Side-chain replacements in a minibinder against a SnoaL-like protein

The target is a bacterial SnoaL-like domain-containing protein.

Target sequence: MTYQTPLSTSDRFEIVEQLNLHQRYIDNDASLASAQTYIGLYWPEAEFSVKDIRENVFRGVDGLKQLYDYAHSVFPLHLMRHALGTFVIDGGDNLAHVEWNWIVTWKAEKQGVVSTGTYTDRFEKRDGVWKCLSRASNVDPNWPADLFQPWVDRQETTFKAS

Starting minibinder: MAVSEEEKKIIREYAKRIAESDDPEKVLKELAEKLGMESPDQLLSLRNALKFSKIRAKEDPELALKELIENFEMILSFLRDAFGDKFGRRRR

Computed backbone of the complex, before any changes:
Amino acid sequence: MTYQTPLSTSDRFEIVEQLNLHQRYIDNDASLASAQTYIGLYWPEAEFSVKDIRENVFRGVDGLKQLYDYAHSVFPLHLMRHALGTFVIDGGDNLAHVEWNWIVTWKAEKQGVVSTGTYTDRFEKRDGVWKCLSRASNVDPNWPADLFQPWVDRQETTFKAS
Amino acid sequence: MAVSEEEKKIIREYAKRIAESDDPEKVLKELAEKLGMESPDQLLSLRNALKFSKIRAKEDPELALKELIENFEMILSFLRDAFGDKFGRRRR
Repeated sequence: MTYQTPLSTSDRFEIVEQLNLHQRYIDNDASLASAQTYIGLYWPEAEFSVKDIRENVFRGVDGLKQLYDYAHSVFPLHLMRHALGTFVIDGGDNLAHVEWNWIVTWKAEKQGVVSTGTYTDRFEKRDGVWKCLSRASNVDPNWPADLFQPWVDRQETTFKAS
Repeated sequence: MAVSEEEKKIIREYAKRIAESDDPEKVLKELAEKLGMESPDQLLSLRNALKFSKIRAKEDPELALKELIENFEMILSFLRDAFGDKFGRRRR
């Protein structure tokens, strides 16, 4: 990939801050203000794909609201914490491709890992602001099976690609 | 920790009552008490499921009810894992 304008150090830090904010604004109590703040981290036409069981794509402001509400309807995210790591950022010309890993842990009474997985993101800078244009998530198959089996079964029935 | 068949039956009965109730929050709190979900953090999870179900019910009430039942089962499973031996008590 050849770029006229490589990513600056400032661009790279701003993208990482966005990644932190994405996790900060979903690991919460699902207030309306939190939902609008989370959606605001994406460009209005952005897409979020959940690819691990059955492809589900949440498009635009309404789709991202659906994703946010769905996530809180099945996961007690206010009791969980997404940790970030292993960033690989490549890009230029106001575009960035980011591959990174998550680790979700309990922040309640039990210590432990809830899930691990990989995000593949595209970010775009417009008018000096970086926001997410697309995100694809893929949860690792090593999750605690009994804990996640209802979620797996639900993905096959609730968000059918027909 | 798997949700028992008795708990699934309780969840199905209460979800139907919630969908038909003039005061779904009251019925939700009765469910929470019956399942030992008395802490504010546990009740919040049930409320988030109900909030989503109300949105979905505007488009498809039967699917929304099915989803609510499944969400309550998943929430019970997650909260048991999250709270372990302290499940059903207020945070200290």

All structures here are computed, and whether a replacement strengthens, weakens or maintains binding is likewise predicted, not measured.

Problem: Binder Lys66 and Glu67, in helix 4, only graze the target, the first at Thr157 and the second at Arg154 and Thr158. What do p.Lys66Leu and p.Glu67Gln do together?

Solution: The mutant ranks far lower than the starting design, which remains the running best. It has no reliable docked position, a result that such light contacts do not explain.

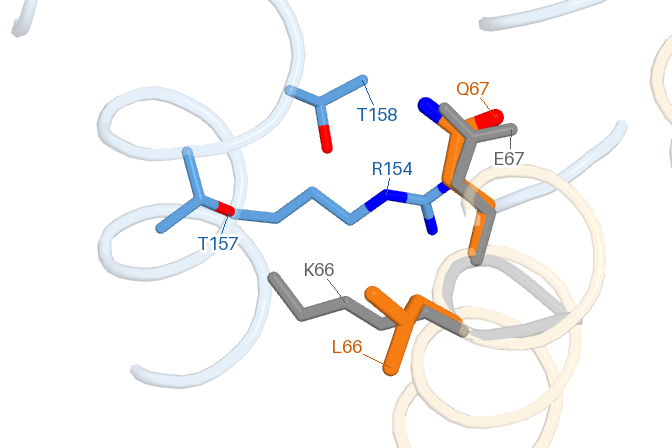
p.Lys66Leu and p.Glu67Gln near target Arg154, Thr157 and Thr158, with old side chains gray, new ones orange and target residues blue. Only one of the repeated predictions is pictured each time, with dashes for its possible hydrogen bonds; the text counts only contacts that most of the models share.

Problem: Binder Glu70, in helix 4, forms a salt bridge with target Arg154. How does p.Glu70Phe fare?

Solution: The modelled interface improves, and this mutant becomes the running best. Phe70 lies against target Leu147 and Pro150. Covering these nonpolar side chains probably repays the loss of the salt bridge.

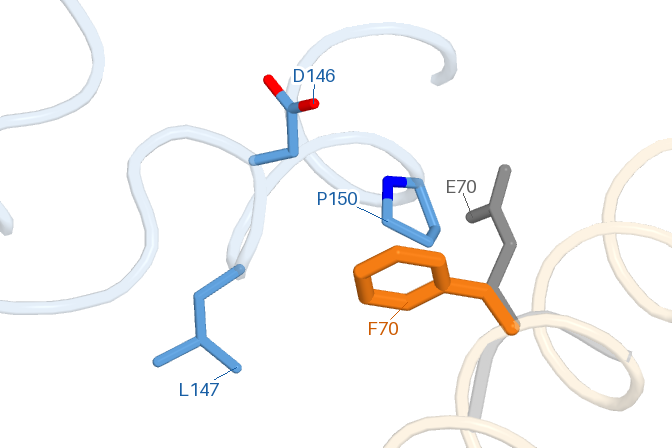
p.Glu70Phe beside target Asp146, Leu147 and Pro150.

Problem: Binder Ile75, in helix 4, rests on target Val74. What follows from p.Ile75Tyr?

Solution: The replacement is expected to reduce affinity sharply and is dropped. No dependable complex emerges, perhaps because a long, polar-tipped ring cannot fit where isoleucine does.

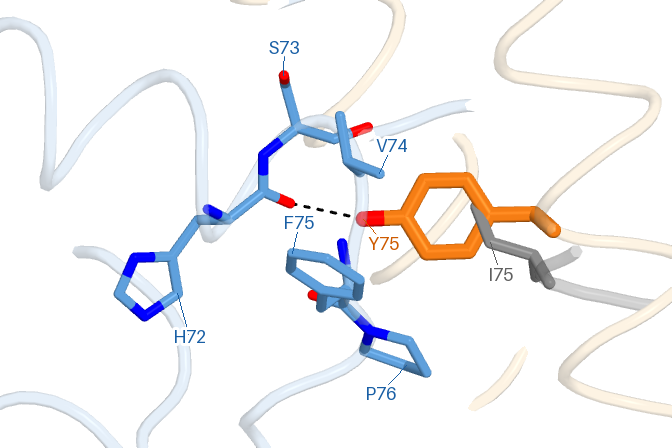
p.Ile75Tyr with the target stretch from His72 to Pro76.

Problem: In helix 4 of the running best, Leu63 touches target Asp153 and Arg154, and Leu79 touches target Pro76. What about p.Leu63Gln with p.Leu79Met?

Solution: This pair ranks higher and is carried forward. Gln63 makes no lasting contact, while Met79 keeps target Pro76 and also reaches target Leu79. Binder Phe70 gains target Trp151 and Arg154. Flexible methionine may cover the nonpolar surface better, though neither replacement is tested alone.

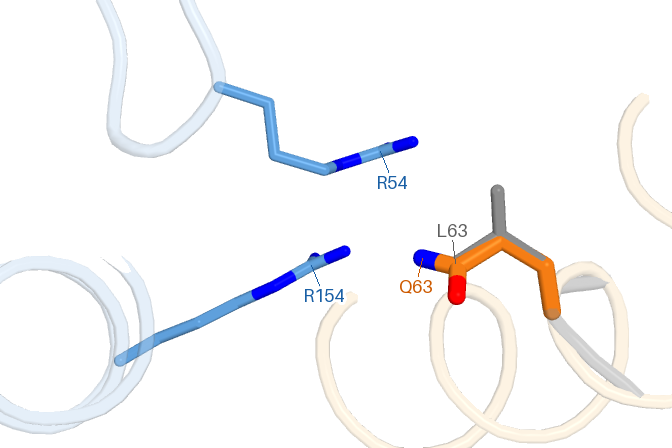
p.Leu63Gln with target Arg54 and Arg154.

Problem: Binder Gln63 has no persistent partner on the target. Does p.Gln63Val matter?

Solution: The rank is essentially unchanged, and the running best keeps glutamine. Valine finds no partner either, which suggests that the position contributes little in this design.

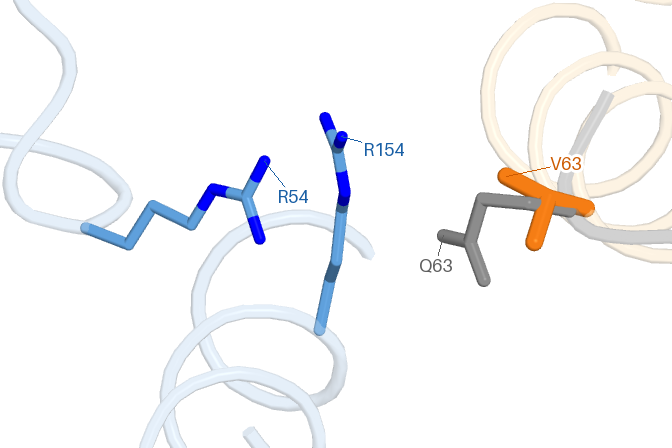
p.Gln63Val with target Arg54 and Arg154.

Problem: In binder helix 3, Lys51 sits near the like charge of target Lys65, and Arg56 has no stable target contact. What is the effect of p.Lys51Ile plus p.Arg56Asn?

Solution: The modelled interface deteriorates greatly, so both are discarded. Ile51 holds no contact, and Asn56 hydrogen-bonds to target Ser73, while binder Asn71 loses its own bond to that serine. Binder Asn48 leaves target His72, and binder Phe52 trades target Tyr70 for Ala30 and His72. This rearrangement may cost more than relieving the repulsion gains.

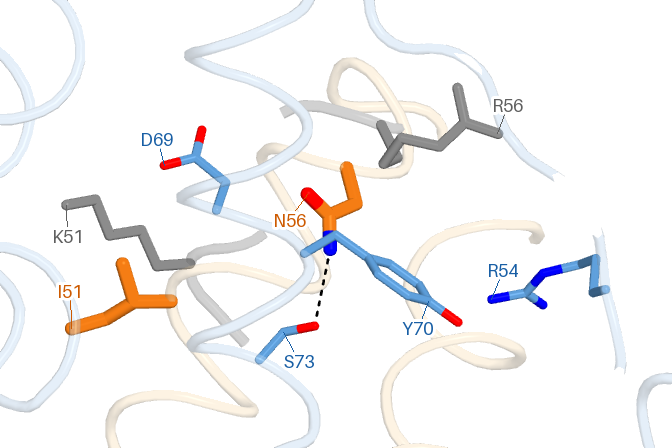
p.Lys51Ile and p.Arg56Asn near target Asp69, Tyr70 and Ser73.

Problem: In binder helix 4, Phe70 contacts target Pro150, Trp151 and Arg154, while Phe78 sits among target Phe75, Pro76, Met80, Trp106, Leu147 and Phe148. How do p.Phe70Asp and p.Phe78Trp compare?

Solution: Together they are expected to reduce affinity, and both phenylalanines stay. Trp78 keeps the pocket contacts, adds target Val114 and hydrogen-bonds to the backbone of target Val74, but Asp70 merely brushes Arg154. Lost nonpolar packing at position 70 is a plausible cause, although tryptophan's own effect is unresolved.

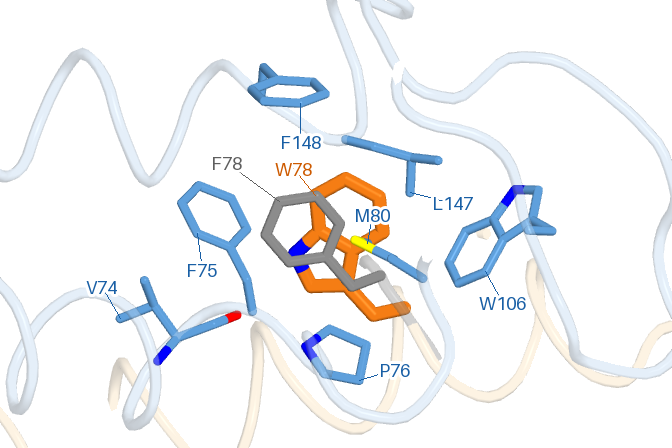
p.Phe78Trp among target Phe75, Pro76, Met80, Trp106, Leu147 and Phe148.

Problem: Binder Phe52, in helix 3, lies on target Asp69, Tyr70 and Ser73. Binder Ala82, in helix 4, touches target Trp106 and forms backbone hydrogen bonds with target Glu109 and Lys110. What comes of p.Phe52Lys with p.Ala82Tyr?

Solution: The mutant ranks much lower and is set aside. Lys52 loses Tyr70. Tyr82 touches more of the target and bonds to the Glu109 backbone, but the backbone bond to Lys110 is gone. Either the missing ring at 52 or crowding at 82 could be responsible.

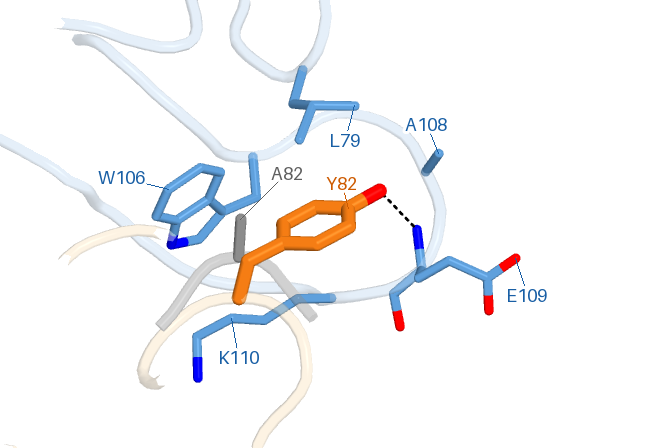
p.Ala82Tyr beside target Leu79, Trp106, Glu109 and Lys110.

Problem: In binder helix 4, Asn71 hydrogen-bonds to target Ser73, and Met79 contacts target Pro76 and Leu79. What happens with p.Asn71Thr and p.Met79Val?

Solution: Predicted affinity falls steeply, and neither is kept. The binder cannot be placed with confidence. Both new side chains are short and beta-branched, so they may miss their partners or weaken the helix.

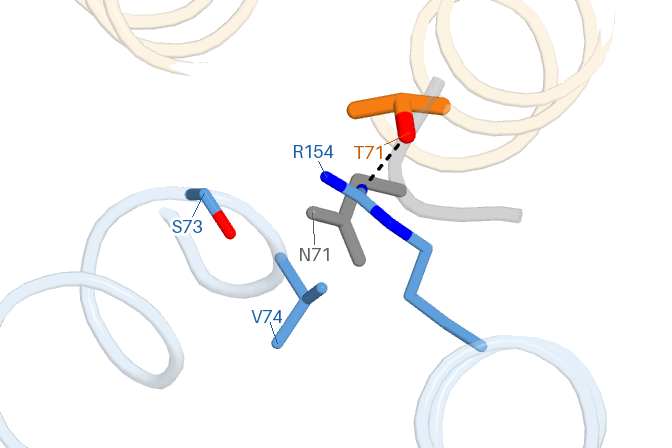
p.Asn71Thr near target Ser73, Val74 and Arg154.

Problem: Binder Ser77, in helix 4, hydrogen-bonds to the target backbone at Asp146 and Leu147. Where does p.Ser77Phe rank?

Solution: Lower than the running best, so serine stays. The ring touches Leu147 but cannot make those bonds, and binder Glu73, Met74 and Phe78 lose target Pro150, Trp151 and Phe148, respectively. Its bulk probably pushes the surfaces apart.

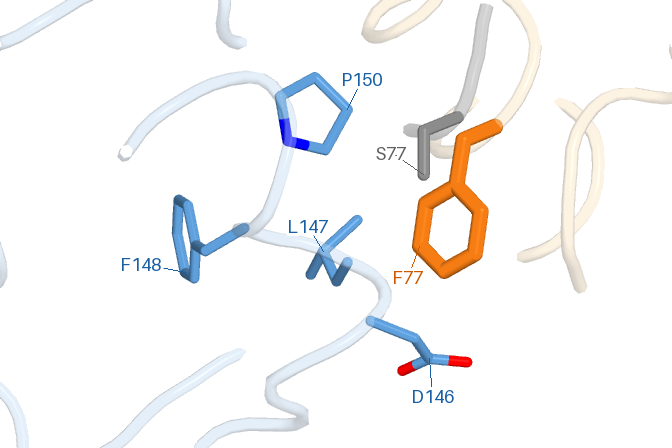
p.Ser77Phe against target Asp146, Leu147, Phe148 and Pro150.

Problem: In binder helix 3, Asn48 leans on target His72, while Glu59 has no regular target contact. What results from p.Asn48Val and p.Glu59Pro?

Solution: The modelled interface deteriorates severely, leaving no trustworthy binding mode, and the pair is rejected. Proline may disrupt the helix, and valine may suit His72 poorly, but the effects cannot be separated.

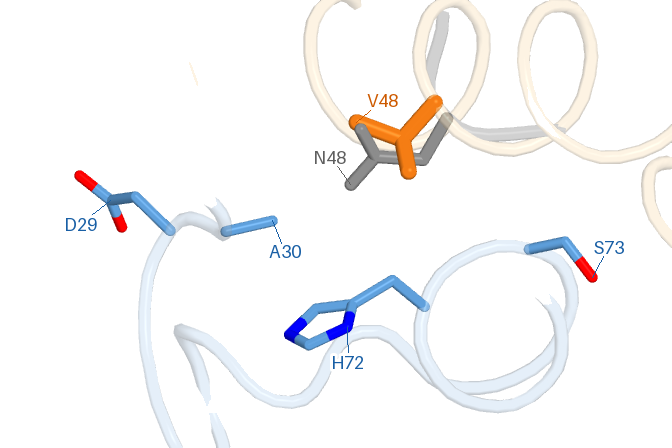
p.Asn48Val near target Asp29, Ala30, His72 and Ser73.

Problem: Binder Leu44, in helix 3, touches target Asp29 and His78. Binder Asp81, in helix 4, contacts target Trp106, Lys110 and Leu147, with a hydrogen bond to the first and a salt bridge to the second. How do p.Leu44Ile and p.Asp81Ile perform?

Solution: They are expected to enhance affinity and give the new running best. Both isoleucines keep their predecessors' neighbours, though Ile81 gives up the polar bonds. A hydrophobic side chain may suit Trp106 and Leu147 better than a carboxylate does. However, the replacements arrive together, and distant contacts also appear: binder Phe52 and Arg56 reach target Phe159, and binder Gln63 bonds to the backbone of target Glu156.

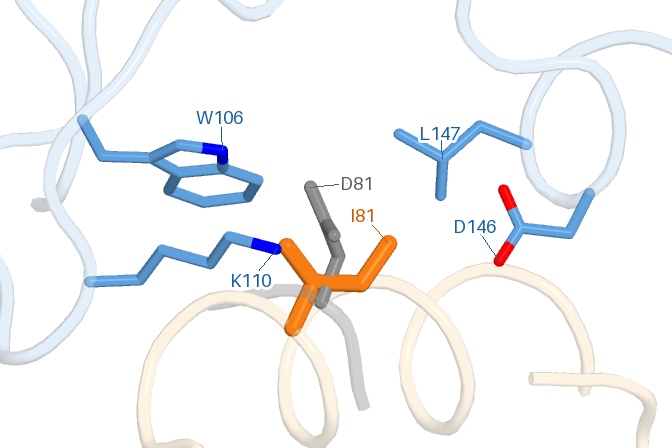
p.Asp81Ile with target Trp106, Lys110, Asp146 and Leu147.

Problem: Binder Asn48 still touches target His72, and binder Phe70 now meets target Pro150, Trp151, Arg154 and Thr158. What do p.Asn48Phe and p.Phe70Tyr bring?

Solution: A far lower rank, so the running best stands. No credible docking is found. Bulk at 48 or a hydroxyl at 70 might be at fault, but neither is isolated.

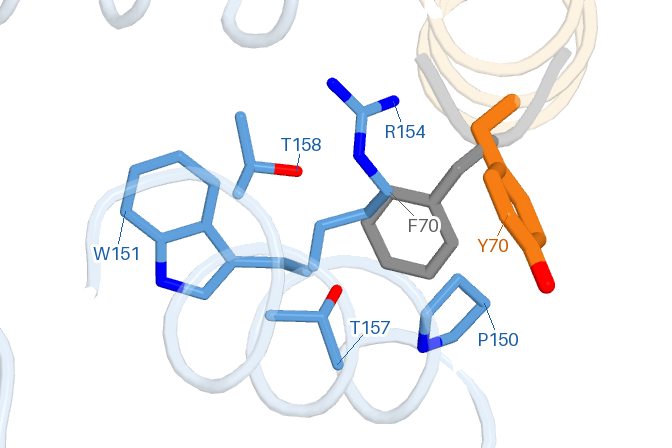
p.Phe70Tyr near target Pro150, Trp151, Arg154 and Thr158.

Problem: Binder Phe70 has those same partners, and binder Asn71 bonds to target Ser73 and touches target Val74. What about p.Phe70Leu with p.Asn71Asp?

Solution: The mutant is expected to reduce affinity greatly and is not adopted. Asp71 keeps the Ser73 bond and gains a salt bridge to target Arg154. Leu70 touches target Asp153 and Arg154 but leaves Pro150 and Trp151, and binder Phe52 and Arg56 lose target Phe159. The new charge pair apparently cannot make up for the lost packing.

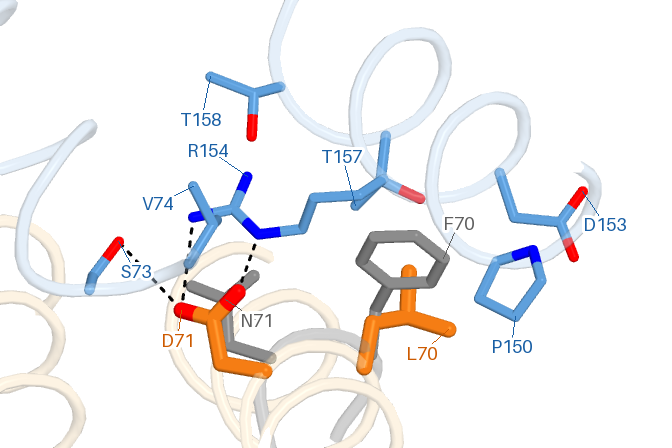
p.Phe70Leu and p.Asn71Asp near target Ser73, Pro150, Asp153 and Arg154.

Problem: Binder Lys86, in the loop after helix 4, forms a salt bridge with target Glu109. What does p.Lys86Glu do?

Solution: The mutant ranks about level with the running best, which keeps lysine. Glu86 has no sustained target contact, suggesting that this peripheral salt bridge adds little.

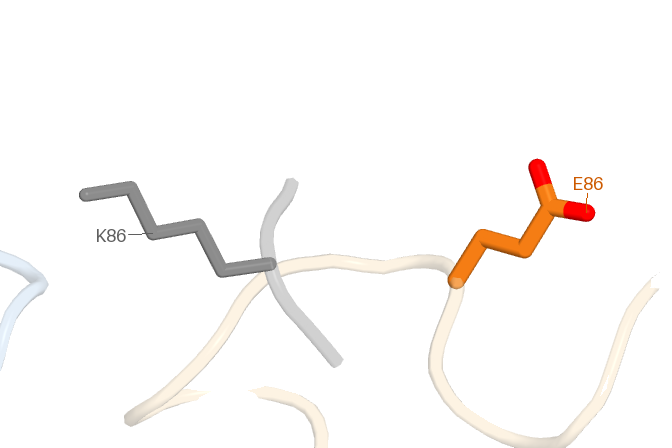
p.Lys86Glu, with no target residue close enough to be drawn.

The best design overall carries p.Leu44Ile, p.Leu63Gln, p.Glu70Phe, p.Leu79Met and p.Asp81Ile. It ranks far higher than the start and has a confidently predicted interface.

Final sequence: MAVSEEEKKIIREYAKRIAESDDPEKVLKELAEKLGMESPDQLISLRNALKFSKIRAKEDPEQALKELIFNFEMILSFMRIAFGDKFGRRRR

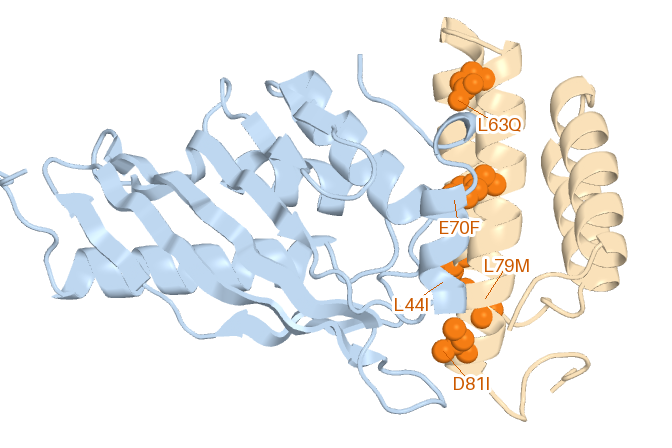
The final complex, with the target pale blue, the binder pale orange and side chains that differ from the start as orange spheres.

The predictions favor a largely nonpolar face on binder helix 4: Phe70 and Met74 over target Pro150 and Trp151, and Phe78 in the pocket around target Phe75, Met80 and Trp106. Phe70 is the only gain traced to a single replacement. Met79 on target Pro76 and Leu79, and Ile81 on target Trp106 and Leu147, each come from a favorable pair.

They also favor keeping the binder's compact Ile75, small polar Ser77 and hydrogen-bonding Asn71, along with Ala82 against the target loop and Asn48 and Phe52 in helix 3. The evidence at 48, 52, 71 and 82 comes only from double mutants. Binder positions 63 and 86 tolerate the single replacements tried. The changes to avoid are aromatic bulk at 75 or 77, probably proline within helix 3, and giving up the packing of Phe70 for a charge pair with target Arg154.